Editing a minibinder against an SDR family oxidoreductase

The target is an SDR family oxidoreductase from Pseudomonadota: MTSPSEAGATLTGQCAIVTGASGSLGYAAARRLAQAGATVVLADIAGQNEAAEKLAQLGLTVCPHEVDVTDERSIQHLIESVMEKFGRIDILVNSAAIASLLKPAPFEAISAEQWHRLYDVNVVGLARMSAAVSPHMRKAKSGRIINLTSGVAYKAPPGIMHYVATKGAVISVTRSLASELAPDNILVNAVSPGFTPPDEGVLPPELVERFSAIAIANRLIKRHAEPADVANVIHFLASADAAFVTGQVIVADGGSVFN

The starting design is a helical minibinder of 80 residues: MLEFLRKLQKNANNPEERKQAEKAIDELYDFYIEARFDVEQFMQRSGGRMSEEEREELKELRKLLMEMYEELQEMLAEFR

The predicted pose of the binder on its target:
Amino acid sequence: MTSPSEAGATLTGQCAIVTGASGSLGYAAARRLAQAGATVVLADIAGQNEAAEKLAQLGLTVCPHEVDVTDERSIQHLIESVMEKFGRIDILVNSAAIASLLKPAPFEAISAEQWHRLYDVNVVGLARMSAAVSPHMRKAKSGRIINLTSGVAYKAPPGIMHYVATKGAVISVTRSLASELAPDNILVNAVSPGFTPPDEGVLPPELVERFSAIAIANRLIKRHAEPADVANVIHFLASADAAFVTGQVIVADGGSVFN
Amino acid sequence: MLEFLRKLQKNANNPEERKQAEKAIDELYDFYIEARFDVEQFMQRSGGRMSEEEREELKELRKLLMEMYEELQEMLAEFR
């Protein structure tokens, strides 16, 4: 229907930073934005070189860069490098996050250290990245920040209160950023993904199929989810078509939860 | 069940490769969280009106989730 020169070039000339870009959703977002014509910096603590190499082999314009979103000097080095190389930052996708590595536990058993660790990456790291790009976007009077939350923020499953809390906090931070940055024409939104199967080979296919069947039973759209399903919404939010959308959370999970 | 990740961990020979292995393990833990949520949501929605086949499948999936979690924890402990 659409040619690459007509539909796939919506972001030509723009520069995007995707944190967590070696993870499944961050990689899919980076790929989708690069396919739309953006120069995409794949920013991660590990794996970004391999991820960027794969996308470069597809003919996409990408650049890897190490970042630790909990380290302000690391963030500053990333931003300085991007500005030196490309002279602009138009899009930030905040996909860097960690999950609790402890067995699910009653909320009383979650230590302050566990809370602080999750918040430092999943909330404060997102805020730090946003603070680092915002001066450049304000000067340009243009910018897009897209955050990732989760269906857990709506359903609040027991046993992982600290993780649930970080994903709820992302919703509030999205609203606050939207309010503060709107005067400079910077739009801030979030995407809430649902279950997406892991990359091929990570788990036995029959196991992936069994868990996918449960996820499909819980949603209205009765097919396997793909990382592209979320990446396409991220692209929409980054594009000119989203010019009147800010402060919102778009749930992209096939109708498993409503907000 | 996590042969790919164990191989990635075993083959990590420098700090960068070790960080990459830890990140891949954390990514699968994200999958564990989402899969557990879907199993619990399905059980809650069905309200005990599940067929015997569905009940047996959900029992086995919960067992597999616990095994996955334990295997992930063992892999992370080996980094320390």
């Amino acid at each position: 229907m659409t040619s690459p020169s007509e539909a796939g070039a919506t972001l030509t000339g723009q520069c995007a930073i995707v944190t967590g870009a070696s993870g499944s959703l961050g990689y899919a977002a980076a790929r989708r934005l690069a396919q739309a014509g953006a120069t995409v910096v794949l920013a991660d603590i590990a794996g970004q070189n391999e991820a960027a190499e794969k996308l470069a082999q597809l003919g996409l314009t990408v650049c890897p860069h190490e970042v630790d979103v909990t380290d302000e000097r690391s963030i500053q080095h990333l931003i300085e490098s991007v500005m030196e190389k490309f002279g602009r930052i138009d899009i930030l996708v905040n996909s860097a996050a960690i999950a609790s590595l402890l067995k699910p536990a009653p909320f009383e058993a979650i230590s302050a250290e566990q809370w602080h660790r999750l918040y430092d990456v999943n909330v404060v790291g997102l805020a730090r990245m946003s603070a680092a790009v915002s001066p450049h976007m304000r000067k340009a009077k243009s910018g897009r920040i897209i955050n990732l939350t989760s269906g857990v923020a709506y359903k609040a499953p027991p046993g992982i209160m600290h993780y649930v809390a970080t994903k709820g906090a992302v919703i509030s931070v999205t609203r606050s950023l939207a309010s503060e940055l709107a005067p400079d024409n910077i739009l801030v939104n979030a995407v809430s993904p649902g279950f997406t199967p892991p990359d091929e080979g990570v788990l036995p296919p029959e196991l992936v199929e069994r868990f996918s069947a449960i996820a499909i039973a819980n949603r209205l759209i009765k097919r396997h989810a793909e990382p592209a399903d979320v990446a396409n919404v991220i692209h929409f939010l980054a594009s000119a078509d989203a010019a009147f959308v800010t402060g919102q959370v778009i749930v992209a999970d096939g109708g498993s939860v409503f907000n | 069940m996590l042969e790919f990740l164990r191989k990635l961990q075993k083959n990590a020979n420098n700090p960068e490769e070790r960080k990459q292995a830890e990140k891949a393990i954390d990514e699968l833990y994200d999958f564990y969280i989402e899969a557990r949520f879907d199993v619990e949501q399905f059980m809650q929605r069905s309200g005990g009106r599940m067929s015997e086949e569905e009940r047996e499948e959900l029992k086995e999936l919960r067992k597999l989730l616990m095994e996955m979690y334990e295997e992930l924890q063992e892999m992370l402990a080996e980094f320390r």

The binder's second helix runs across target loops carrying A99 to P104, K155 to I160 and F195 to L203. Together with the third helix, it also meets a target helix bearing R210, F211 and I214. All structures and effects on binding here are a model's plausible estimates, not measurements.

What happens when the binder takes L28F and L61Q together?

Prediction: a large loss. Binder L28 originally rests against the target's V202 and L203, and L61 against R210, F211 and I214, but this variant cannot be placed reliably. A bulkier ring at 28 or a polar amide beside greasy F211 could be responsible.

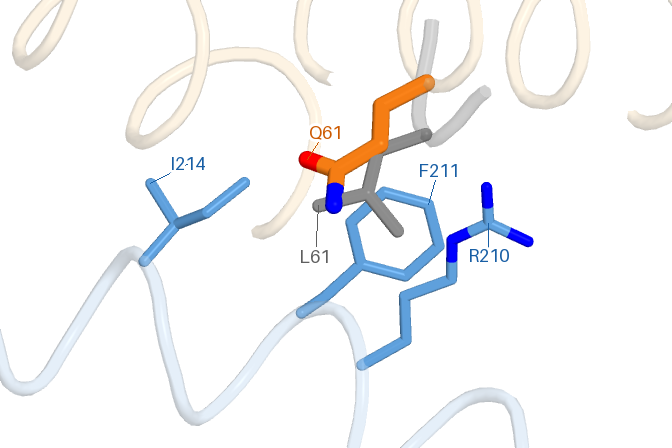
L61Q beside target R210, F211 and I214, with the old side chain gray, the new one orange and target residues blue. In every panel, a dashed line is a polar contact in that particular model; the text goes by what most predictions agree on, which may be fewer bonds.

How does E40H, on the second helix, fare?

Prediction: a gain, and this becomes the best design so far. The glutamate has no consistent partner, whereas histidine lies against the target's P157 and P158. A flat ring probably suits those prolines better than a carboxylate does. The gain comes even though binder E60 loses its salt bridge to target R210.

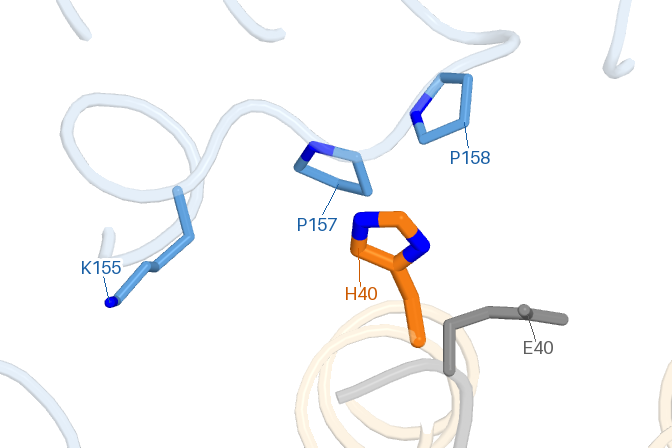
E40H with target K155, P157 and P158.

What do D30E and V39I do on the same helix?

Prediction: no real change, so neither is kept. Either acid at 30 only grazes the target's A99 and Y163, and either branched side chain at 39 only brushes I214. The extra carbons appear to find little to hold.

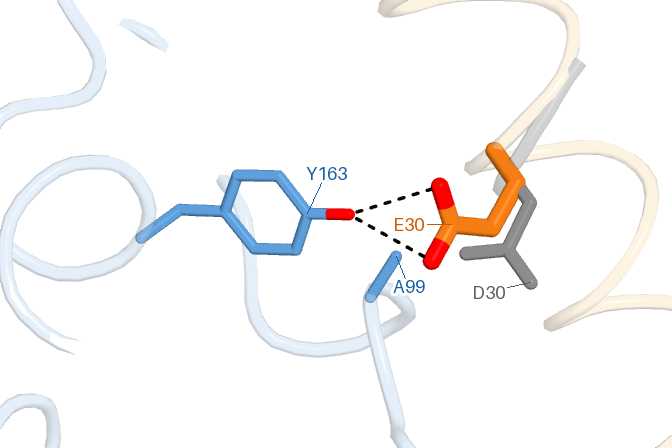
D30E with target A99 and Y163.

What about Y69F, which removes a hydroxyl from the third helix?

Prediction: the variant comes out behind. The ring shifts from the target's K103 and P104 to L102 and K103, and binder F42 loses a backbone hydrogen bond to target N218. A polar tip may suit this spot, though the tyrosine shows no hydrogen bond to the target that would explain it.

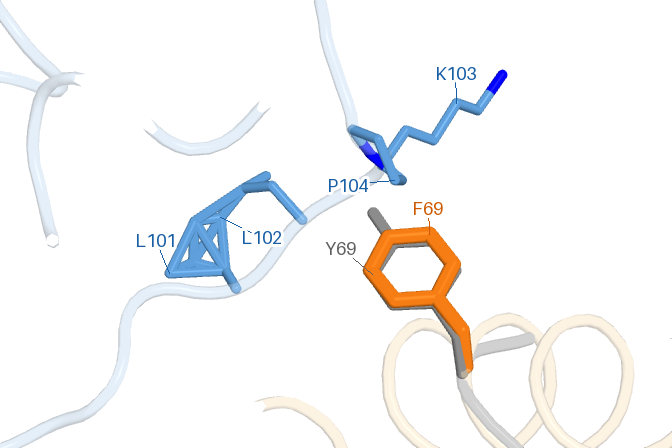
Y69F with target L101 to P104.

How does the design respond to Y32R with E57Q?

Prediction: binding weakens greatly, and the model finds no dependable arrangement of the complex. Beforehand, binder Y32 leans on target P104 and E57 forms a salt bridge with target R210. The edits remove an aromatic ring and a charge pair at once, so their effects cannot be separated.

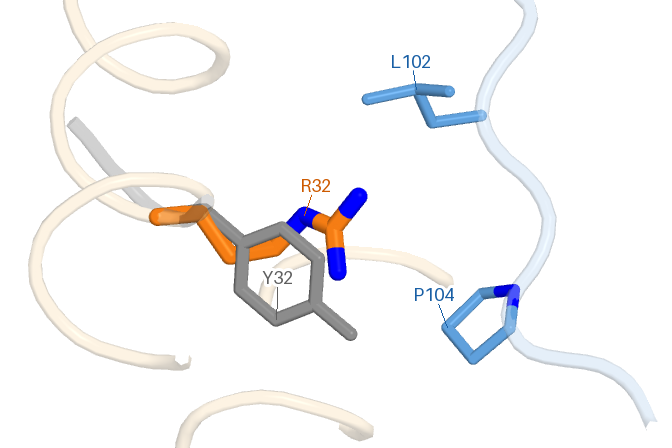
Y32R with target L102 and P104.

What if L28S puts a small polar residue on the second helix?

Prediction: the two designs are about level, and leucine stays. Serine hardly reaches the target's V202 and L203, which leucine covers, while binder M68 moves from target L203 to L207. The leucine contact therefore seems dispensable.

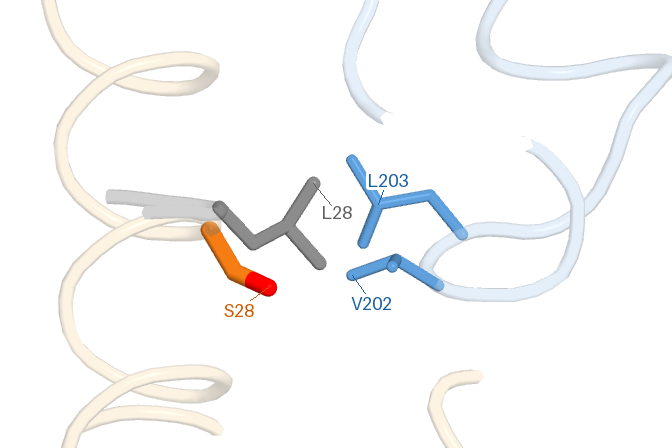
L28S with target V202 and L203.

Where do F31Y and F37A lead?

Prediction: the pair comes out ahead, and both edits are carried forward. Tyrosine at 31 keeps the target's F195, P198 and L203, trading F211 for P197. Alanine at 37 keeps P157 but gives up G151, V152 and K155. Nearby, binder D38 gains a salt bridge to target K155, and binder D30 a hydrogen bond to target Y163. Removing the ring at 37 may let the helix settle into these polar contacts, but neither edit is tested alone.

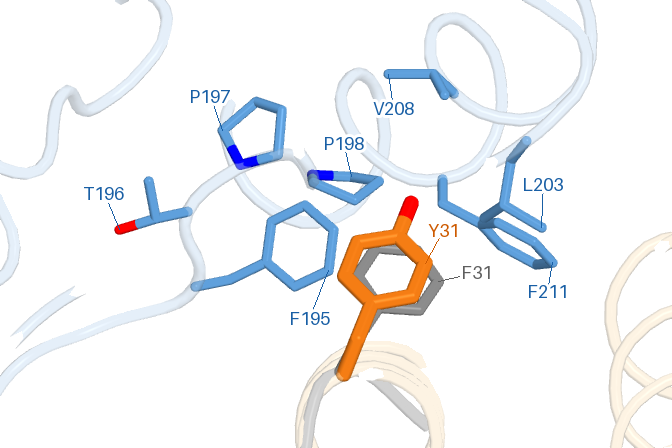
F31Y with target F195 to P198, L203, V208 and F211.

What follows from shrinking two side chains with Y31V and I33V?

Prediction: little difference, and the edits are set aside. Valine at 31 holds the target's F195 and P198 but loses P197 and L203. Valine at 33 holds Y163 but loses L102 and I160. Smaller hydrophobic groups apparently cover enough of both patches.

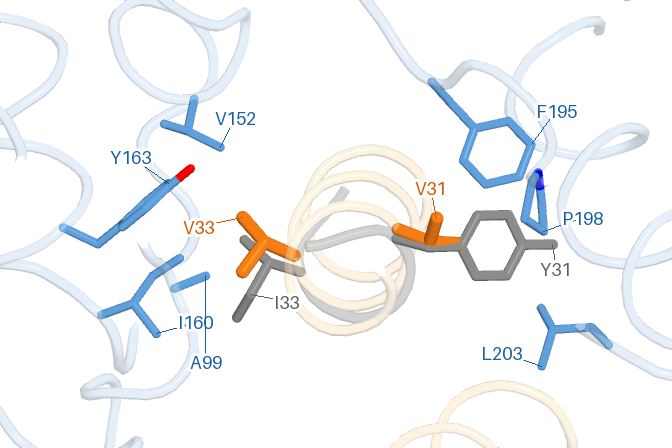
Y31V and I33V with target residues including I160, Y163, F195, P198 and L203.

And if two tyrosines become asparagines, in Y29N and Y69N?

Prediction: roughly a tie, so the tyrosines remain. N29 still meets target A99 and replaces the ring's contact with S100 by a hydrogen bond to its backbone. N69 only skims the stretch containing K103 and P104, where Y69 sits. Since phenylalanine at 69 falls behind, polarity may matter more there than ring size, although N29 could be masking a cost. The bridge from binder E57 to target R210 also disappears without a net penalty.

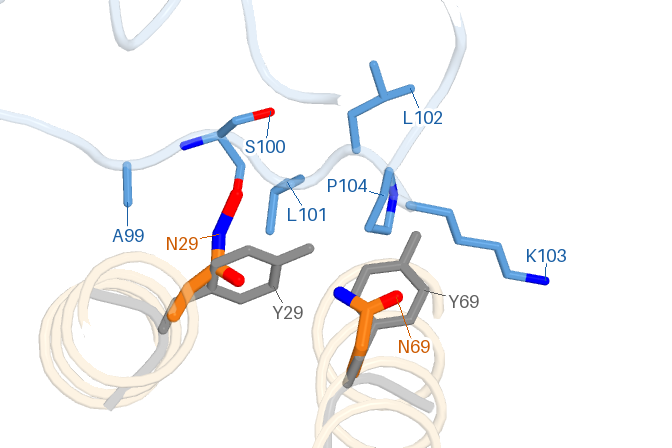
Y29N and Y69N with target A99 to P104.

What is the effect of L28P with A37M?

Prediction: the variant falls far behind. Proline loses most of leucine's contact with the target's V202 and L203, while methionine reaches beyond P157 to G151, V152 and K155. Binder D26 loses its hydrogen bonds to the backbone of target A99 and S100. Because serine is tolerated at 28, distortion of the helix by proline is a likelier cause than the lost contact. Refilling the space at 37 may also contribute.

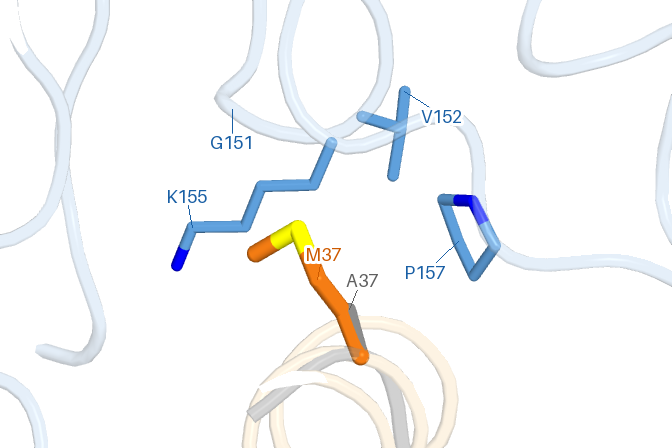
A37M with target G151, V152, K155 and P157.

How do F4Y, on the first helix, and L61I, on the third, work out?

Prediction: a gain, making this the best design so far. Y4 has no lasting target contact, whereas F4 touches V202. I61 stays against the target's F211 and I214 but leaves R210, which binder L64 now meets, and binder M68 picks up target L207. The differently branched side chain may help the third helix fit, though the credit could belong to either edit.

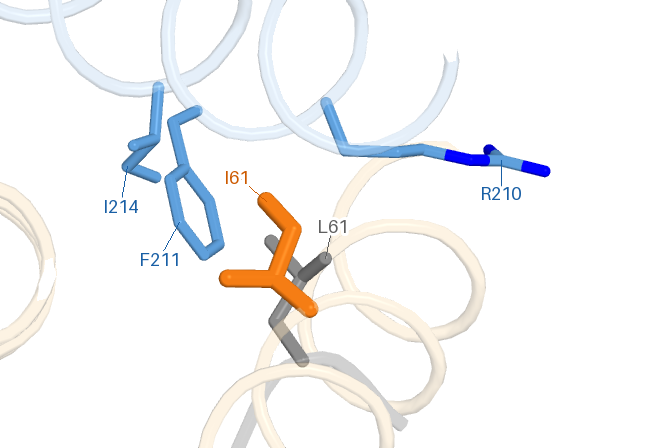
L61I with target R210, F211 and I214.

What comes of combining D30E with F42Y?

Prediction: binding is essentially unchanged, and neither edit is adopted. Glutamate keeps the aspartate's hydrogen bond to target Y163. Tyrosine covers the target's I214 and A217 just as phenylalanine does, and its hydroxyl finds no partner.

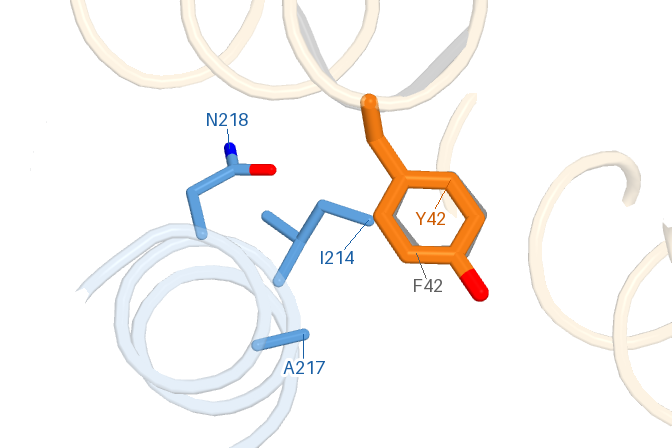
F42Y with target I214, A217 and N218.

What if D30E is paired with Y29R?

Prediction: a loss. Position 29 moves from the target's A99 and S100 to A99 and L102, and E30 lacks the hydrogen bond that D30 makes to Y163. D30E is tolerated in the earlier pairings, so suspicion falls on the arginine, whose long, charged side chain may sit poorly against this loop.

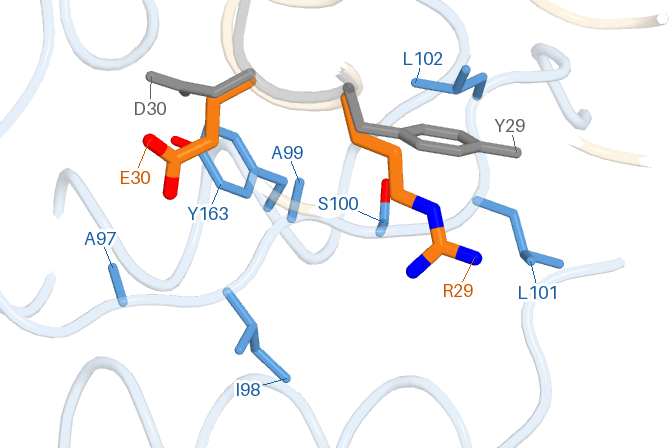
Y29R and D30E with target A97 to L102 and Y163.

Does L76S, near the end of the third helix, matter?

Prediction: hardly at all, and the edit is dropped. Leucine makes only glancing contact with target S100, and serine has no regular partner, as might be expected at the edge of an interface.

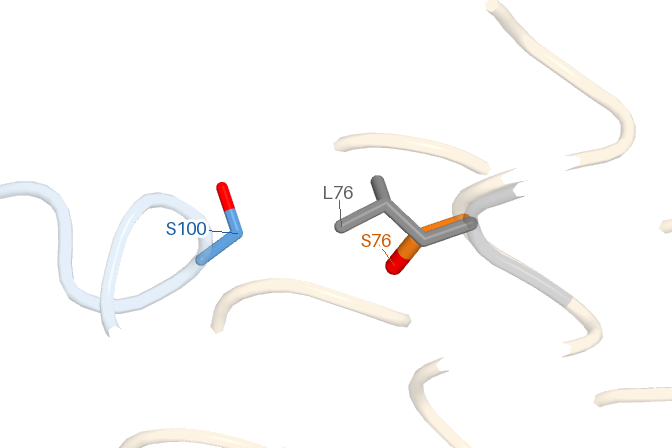
L76S with target S100.

How does Y29R fare alongside R36Y?

Prediction: the pair weakens binding. R29 retains target A99 but loses S100. Y36 preserves the arginine's hydrogen bond to the backbone of target P158, while exchanging P104 for contact with P157 and P158. A second loss involving Y29R adds to the case against it, and leaves the effect of R36Y uncertain.

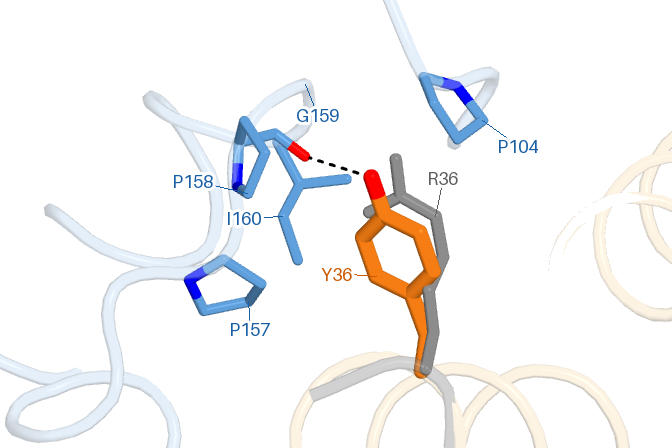
R36Y with target P104 and P157 to I160.

What does D38Y do on the second helix?

Prediction: it comes out behind. Tyrosine gives up the target's I214, newly reaches F195 and S256, and turns the salt bridge with K155 into a hydrogen bond. Binder A35 also loses target F211, and binder Q41 its hydrogen bond to target N218. The wider contact apparently cannot make up for the lost charge pair and disturbed neighbors.

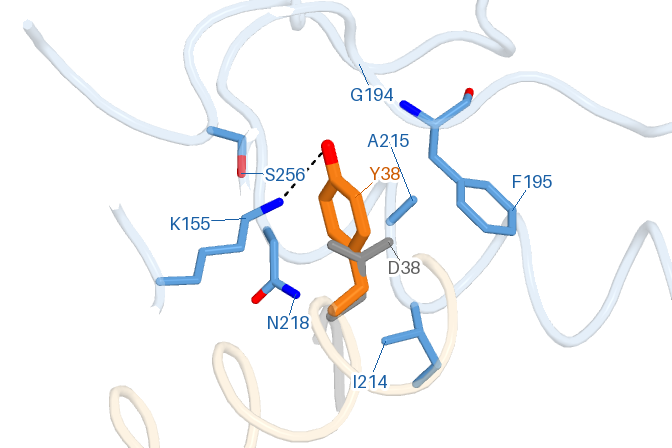
D38Y with target K155, F195, I214, A215, N218 and S256.

The overall best design carries F4Y, F31Y, F37A, E40H and L61I. It comes out far ahead of the start in the prediction, with a confidently modelled interface.

Its sequence is: MLEYLRKLQKNANNPEERKQAEKAIDELYDYYIEARADVHQFMQRSGGRMSEEEREELKEIRKLLMEMYEELQEMLAEFR

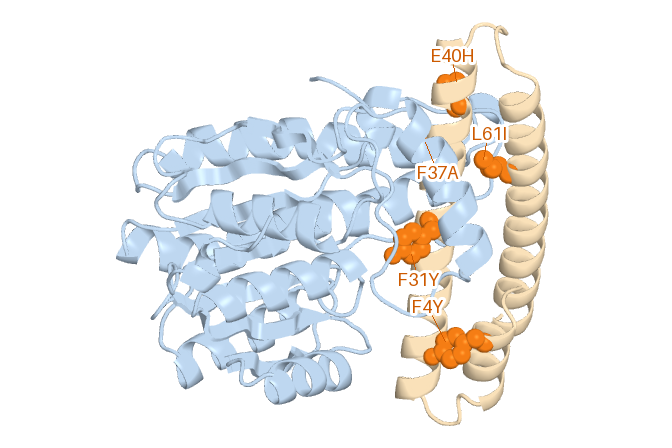
The final complex, with the target pale blue, the binder pale orange and side chains that differ from the start as orange spheres.

For this target, the predictions favor a second helix that mixes polar anchors with hydrophobic contacts. The clearest preferences are at binder positions 38, where aspartate pairs with target K155, and 40, where histidine lies against target P157 and P158. Between the helix and the target loops, the favored design has a small residue at 37 together with tyrosine at 31, D26 bonded to the backbone of target A99 and S100, and an acid at 30 facing target Y163.

On the third helix, the predictions favor hydrophobic side chains at 61, 64, 65 and 68 over the target's L207, F211 and I214, with isoleucine at 61, and they prefer tyrosine to phenylalanine at 69. Binder positions 28, 31, 33 and 76 appear to tolerate smaller side chains.

Tyrosine at 38 and phenylalanine at 69 each give a predicted loss on their own. Arginine at 29 and proline at 28 are also worth avoiding, though the evidence comes from paired edits, and the combinations L28F with L61Q and Y32R with E57Q leave no reliably modelled complex.